The target is a DUF6086 family protein from Streptomyces rubradiris.

Target sequence: MSINFDIGDETLWNPSNGAGRLFLRQVEVFEAELGLPSGIGPGKYWGDPSTLEVDPAVFARFTRGLVAWYCQTGHAVIHALSEGFAATVIALARRAGINVEMPEAGPGHVCGGSQSDVQVPGNPLASSASVVAALDTRARETDRWMAR

Starting minibinder sequence: MSHEEELPAIGRKLFAKLEEWVETFGDEARKAELMAEIREIQKEIFRKASIEDLKKLLKILTRELENAKKHGVKNTAAIEEAIRLLEERIASS

A model of the two together, with the target as the first chain:
Amino acid sequence: MSINFDIGDETLWNPSNGAGRLFLRQVEVFEAELGLPSGIGPGKYWGDPSTLEVDPAVFARFTRGLVAWYCQTGHAVIHALSEGFAATVIALARRAGINVEMPEAGPGHVCGGSQSDVQVPGNPLASSASVVAALDTRARETDRWMAR
Amino acid sequence: MSHEEELPAIGRKLFAKLEEWVETFGDEARKAELMAEIREIQKEIFRKASIEDLKKLLKILTRELENAKKHGVKNTAAIEEAIRLLEERIASS
Repeated sequence: MSINFDIGDETLWNPSNGAGRLFLRQVEVFEAELGLPSGIGPGKYWGDPSTLEVDPAVFARFTRGLVAWYCQTGHAVIHALSEGFAATVIALARRAGINVEMPEAGPGHVCGGSQSDVQVPGNPLASSASVVAALDTRARETDRWMAR
Repeated sequence: MSHEEELPAIGRKLFAKLEEWVETFGDEARKAELMAEIREIQKEIFRKASIEDLKKLLKILTRELENAKKHGVKNTAAIEEAIRLLEERIASS
């Protein structure tokens, strides 16, 4: 069987159970990390666990919080662990009609705190522009594979 | 539990059994048990739900069958039977 992510009568994404369940577990992790509700929850009718309703106002705040959180650090391992989820959330939000603007690039944006567990010799800190552009590119790529 | 939450609770039972059926291969005794449990849950549904609620359930199950086919799921007989019984109940009302 599969999972549906709906907004009203429109299906935004219909993944297989494996992909959808993995995504929902990651939603729980990032709700806790961000201290924000996602706005994704069970539909009101019949309690179908395979139908998730998206509250666009709540989900917009979650998406923007996730993007801000992702882009405030240049920590390479944090990006490696979270890029796929962040990209999927952005793609889903855009399908829901949410304007997800990427943060403006700036020198200090990437340098908030540690950049990685190790120094990367010969490569200056990744610019905020490259982090933002890579995430945005990944979101557009991910959208192409997300079934409706 | 409140009236507003009774149908979701019954629905969760139905969907859990339908999913278990989809994942059950070659165990005919277990499949027979699952089918009997599904039919008992549907009887409870027919006693408690309005015709409008049944029409909404039919839409959900119809979408679930279409999605199962789209995702290459072949073991769908329990979903098909649940739809058939639901259509009969709606038509007889």

All structures and outcomes here are computed predictions, not experimental measurements.

## Design 1: D53E and K56I

Both mutations lie in the binder's third helix. D53 rests against target W46 and shares a backbone hydrogen bond with it, while K56 leans on target Y45 and hydrogen-bonds to it.

Computed binding goes up, and this becomes the running best. E53 keeps the backbone bond, and I56 touches Y45 without a hydrogen bond. Isoleucine may suit the aromatic ring, but neither mutation can be credited alone.

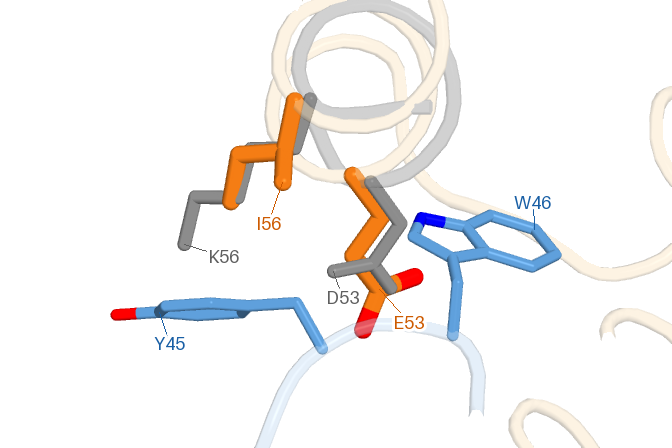
K56I and D53E beside target Y45 and W46, with old side chains gray, new ones orange and target residues blue. Here and below, any dashes link polar atoms that lie close in one sampled model; the text follows the consensus of the predictions, so the two can differ.

## Design 2: E53L

Leucine replaces binder E53, which has the backbone bond to target W46.

The design is predicted to bind far worse and is dropped. The model cannot place it reliably. A backbone bond need not depend on the side chain, so the contacts leave this loss unexplained.

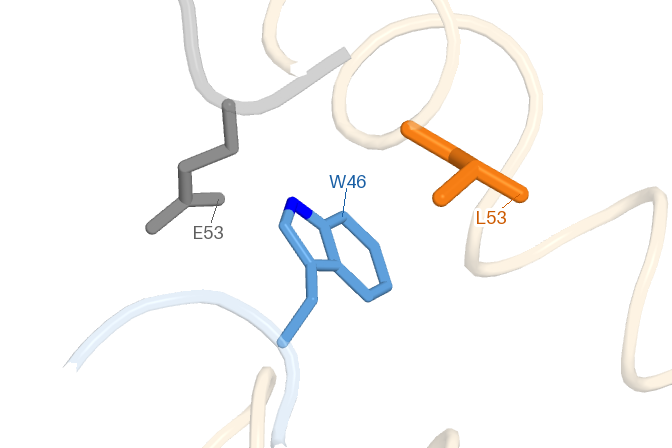
E53L near target W46, overlaid on the earlier pose.

## Design 3: E53F, R63V and K70R

Binder E53 bonds to target W46. R63 touches target N4, forms a salt bridge with D6 and hydrogen-bonds to T11 and T51. K70 hydrogen-bonds to target N14 and the backbone of R148.

By the model, this design is far less likely to bind, and its placement is uncertain. Valine cannot reproduce arginine's polar network, but a hydrophobic residue at 53 was already costly alone. None of these mutations is kept.

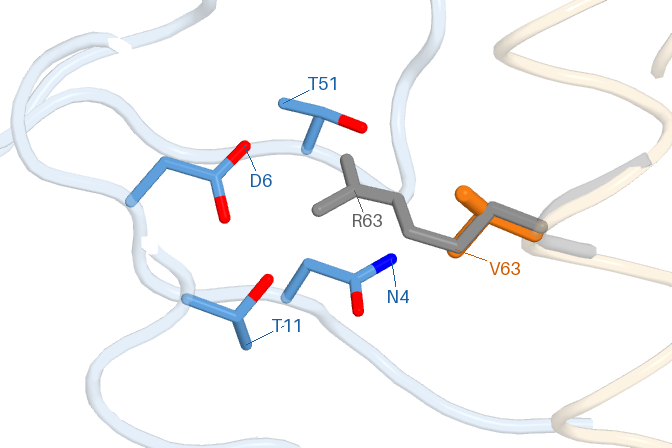
R63V among target N4, D6, T11 and T51, overlaid on the earlier pose.

## Design 4: K59R

Binder K59, in the third helix, has no lasting contact with the target.

Computed binding goes down, so lysine stays. R59 keeps the positive charge and finds no regular partner either, leaving no evident cause.

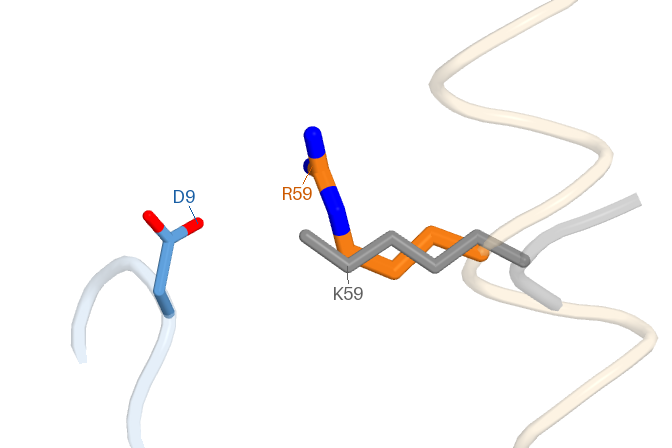
K59R shown with target D9.

## Design 5: L57F, E64R and K70A

Binder L57 sits against target W46, E64 lies near the like-charged target D48, and K70 bonds to target N14 and R148.

The combination is predicted to bind worse and is set aside. F57 still meets W46, and R64 touches target M1, forms a salt bridge with D48 and hydrogen-bonds to S50. However, A70 loses the lysine's bonds, and binder R63 loses its bond to target T51. These losses may outweigh the improved charge pairing.

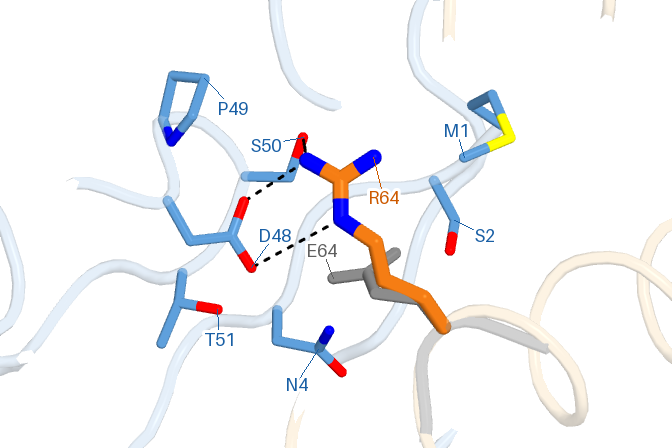
E64R amid target residues including M1, D48 and S50.

## Design 6: E64R

This time only binder E64, the acid beside target D48, changes.

Computed binding goes up sharply, giving a new running best. R64 again engages target M1, D48 and S50, and replacing repulsion with attraction probably explains the gain. The comparison also points to L57F, K70A or both as the liability in design 5.

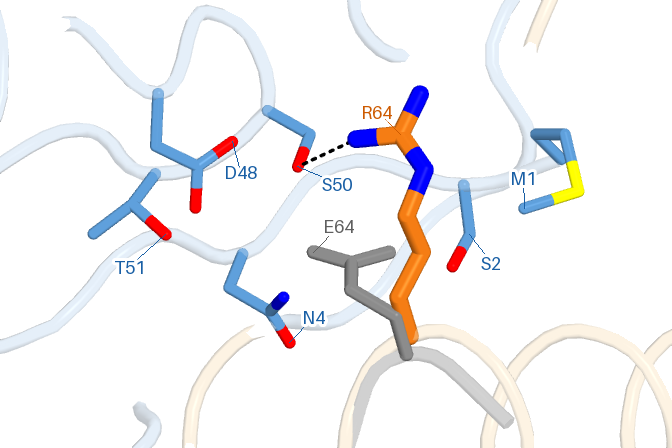
E64R with nearby target residues including M1, D48 and S50.

## Design 7: P8N, K43A and R64Q

Binder P8, in the first helix, only grazes target W46 and G47. K43, in the second, has no persistent target contact, and R64 reaches target M1, D48 and S50.

The design is predicted to bind better, and all three mutations enter the running best. N8 nestles against W46 and G47 and hydrogen-bonds to their backbone, which proline's side chain cannot do. Q64 keeps the arginine's partners, with a hydrogen bond replacing the salt bridge, while A43 stays off the interface. Target M1 gains binder I79 as a neighbor and loses E19. The new backbone bonds are a plausible, though unisolated, source of the gain.

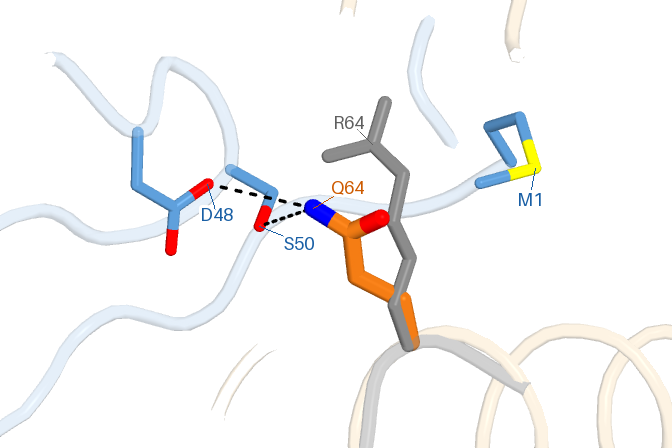
R64Q beside target M1, D48 and S50.

## Design 8: F15V, K70L and H71K

Binder F15, in the first helix, covers the target loop from W46 to P49. In the third helix, K70 and H71 hydrogen-bond to target N14, and H71 also touches S2 and P15.

Computed binding goes down steeply, and the running best stands. No dependable pose emerges. Valine offers much less surface than phenylalanine and leucine's side chain cannot hydrogen-bond, so two separate patches may suffer at once.

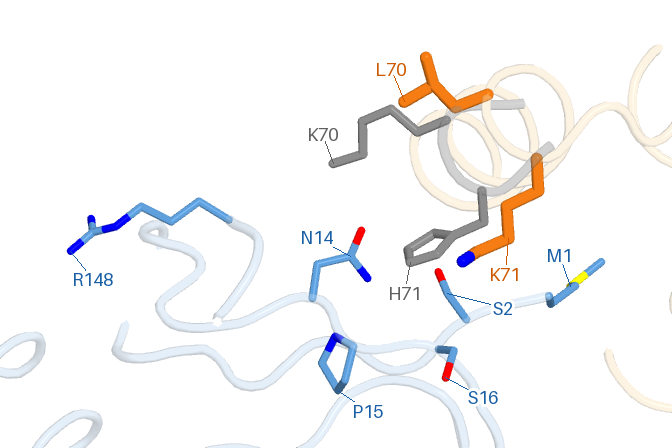
H71K and K70L near target residues including S2, N14 and P15.

## Design 9: G11W, N67T and A68I

Binder G11 just brushes target W46. N67 hydrogen-bonds to target N4 and touches N14, while A68 has no regular partner.

The model rates this design far less likely to bind and finds no convincing placement, so it is discarded. Tryptophan may crowd W46, or the shorter threonine may miss N4, but the effects cannot be separated.

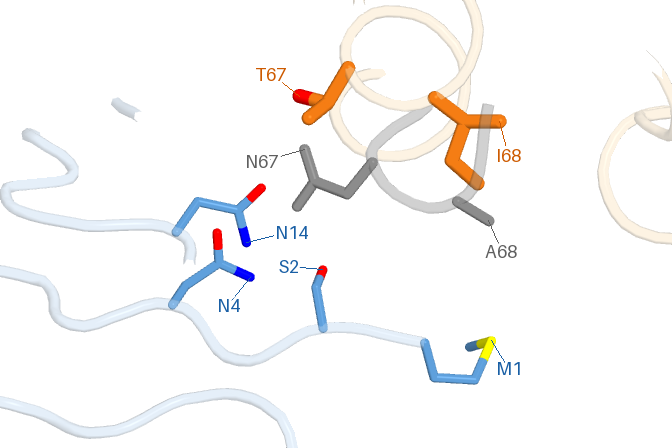
N67T and A68I near target M1, S2, N4 and N14, overlaid on the earlier pose.

## Design 10: I60T

Binder I60, in the third helix, lies against target W46 and D48.

With threonine, the design is predicted to bind worse, so isoleucine stays. T60 touches D48 but no longer W46, and binder I79 slips away from target M1. The smaller, more polar side chain probably covers the tryptophan less well.

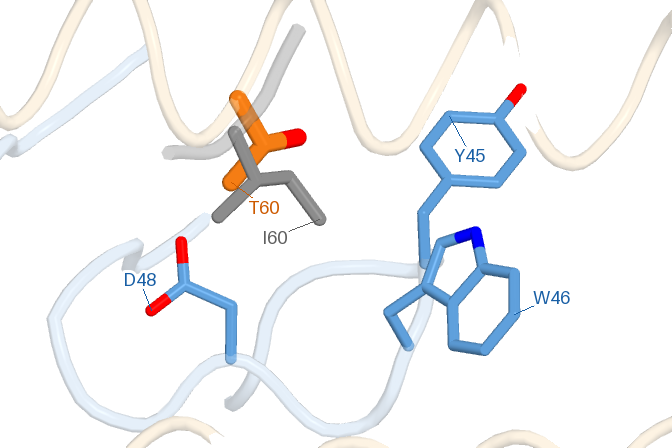
I60T beside target Y45, W46 and D48.

## Design 11: I56Q and Q64K

Binder I56 rests on target Y45, while Q64 touches target M1 and hydrogen-bonds to D48 and S50.

Computed binding is about the same, and the running best is retained. Q56 still meets Y45. K64 keeps M1 and forms a salt bridge with D48 but lacks the S50 bond. Elsewhere, binder E19 loses its salt bridge to target R21, and binder I60 shifts from D48 to Y45. Gains and losses may cancel.

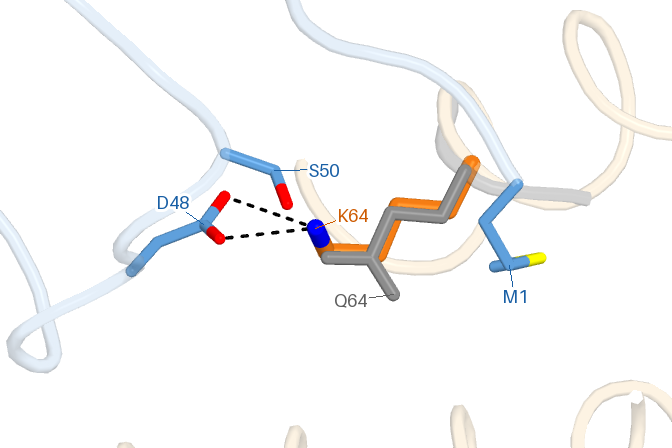
Q64K beside target M1, D48 and S50.

## Design 12: E53V

Valine replaces binder E53, the backbone-bonded partner of target W46.

Computed binding goes down, and glutamate stays. V53 preserves the bond and even adds contact with W46, so contacts do not account for the drop. Together with E53L, it suggests that this position prefers an acidic or polar side chain despite its aromatic neighbor.

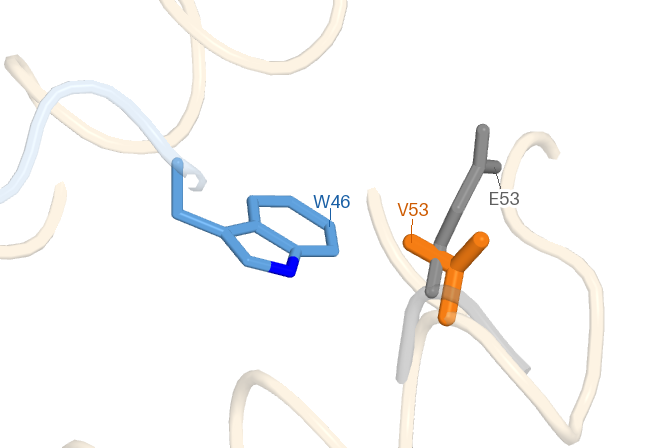
E53V next to target W46.

## Design 13: L7D, F15S and N67L

Binder L7 and F15 both touch target W46, with F15 extending along the loop to P49. N67 meets target N4 and N14.

This design is predicted to bind far worse and is not carried forward. Its position on the target is unresolved. It strips hydrophobic cover from W46 and removes the amide that bonded to N4, and either could matter.

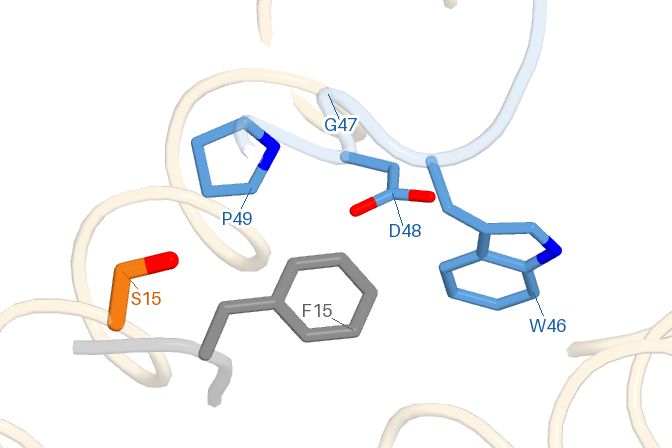
F15S against target W46, G47, D48 and P49, overlaid on the earlier pose.

## Design 14: L7V and L57F

Binder L7 and L57 approach target W46 from the first and third helices.

By the model, the pair is far less likely to bind, so both leucines stay. V7 still touches W46, but F57 has no stable target contact. Binder N8 loses its backbone bond to W46, F15 leaves W46, and R12 leaves target G47, while binder F15, L18 and E19 now touch target M1. The altered shapes seem to unseat the loop. L57F also appeared in design 5, making it a suspect, though it is never tested alone.

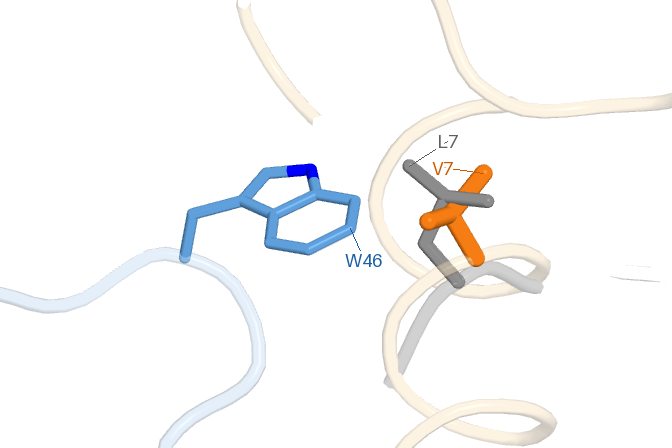
L7V beside target W46, with the old binder overlaid on the new pose.

## Design 15: L7N, I56P and Q64I

Binder L7 touches target W46, I56 touches target Y45, and Q64 engages target M1, D48 and S50.

The design is predicted to bind about equally well, leaving the running best in place. N7 and P56 keep their aromatic partners, while I64 retains only contact with S50. Binder I60 moves from W46 to Y45, and I10 comes against W46, perhaps compensating. Polar bonds from position 64 appear dispensable in this combination.

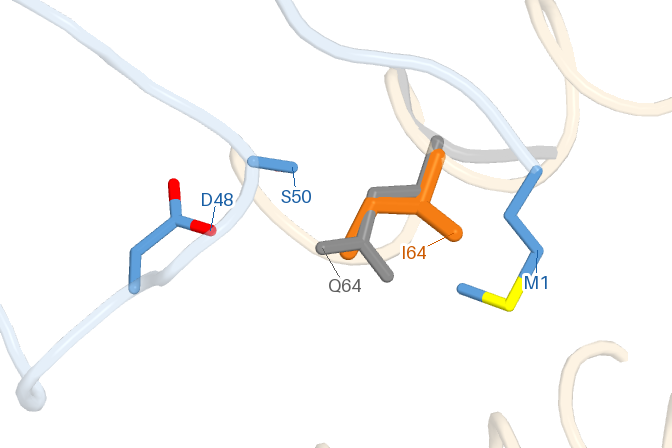
Q64I beside target M1, D48 and S50.

## What the predictions favor

The best overall is design 7, which carries P8N, K43A, D53E, K56I and E64Q relative to the start. It is predicted to bind far better than the starting minibinder, with a confidently modelled interface.

Final sequence: MSHEEELNAIGRKLFAKLEEWVETFGDEARKAELMAEIREIQAEIFRKASIEELKILLKILTRQLENAKKHGVKNTAAIEEAIRLLEERIASS

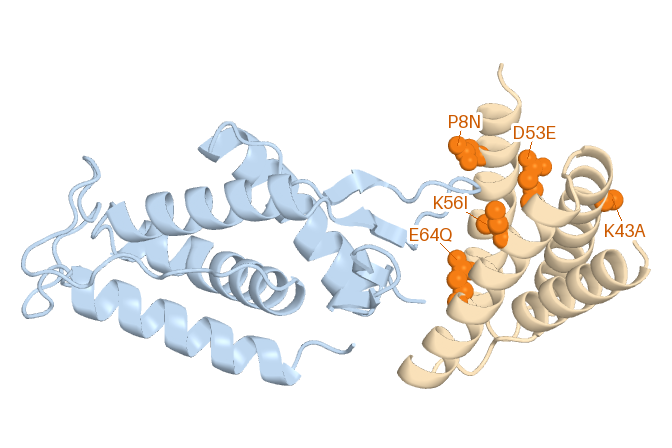
The final complex, with the target pale blue, the binder pale orange and side chains that differ from the start as orange spheres.

The predictions favor a close fit around target W46, supplied by binder L7, F15, I45, A49, L57 and I60, with N8 bonding to the loop's backbone. They support keeping an aromatic ring at 15, leucine at 57 and isoleucine at 60, although only position 60 is tested alone. Binder positions 7 and 56 tolerate some variety, while 53 favors glutamate over leucine or valine.

Near target D48, the clearest preference is to avoid an acid at binder position 64. Arginine helps on its own, and glutamine, lysine and isoleucine all appear in designs with comparable or better computed binding.

The best design also keeps polar partners for the target's polar surface: binder E19 for N17 and R21, R63 for D6, T11 and T51, N67 for N4, and K70 and H71 for N14. Designs altering 63, 67, 70 or 71 all lose computed binding, though always with other mutations present. The safer course is to preserve these side chains, keep lysine at 59, and avoid adding bulk beside W46.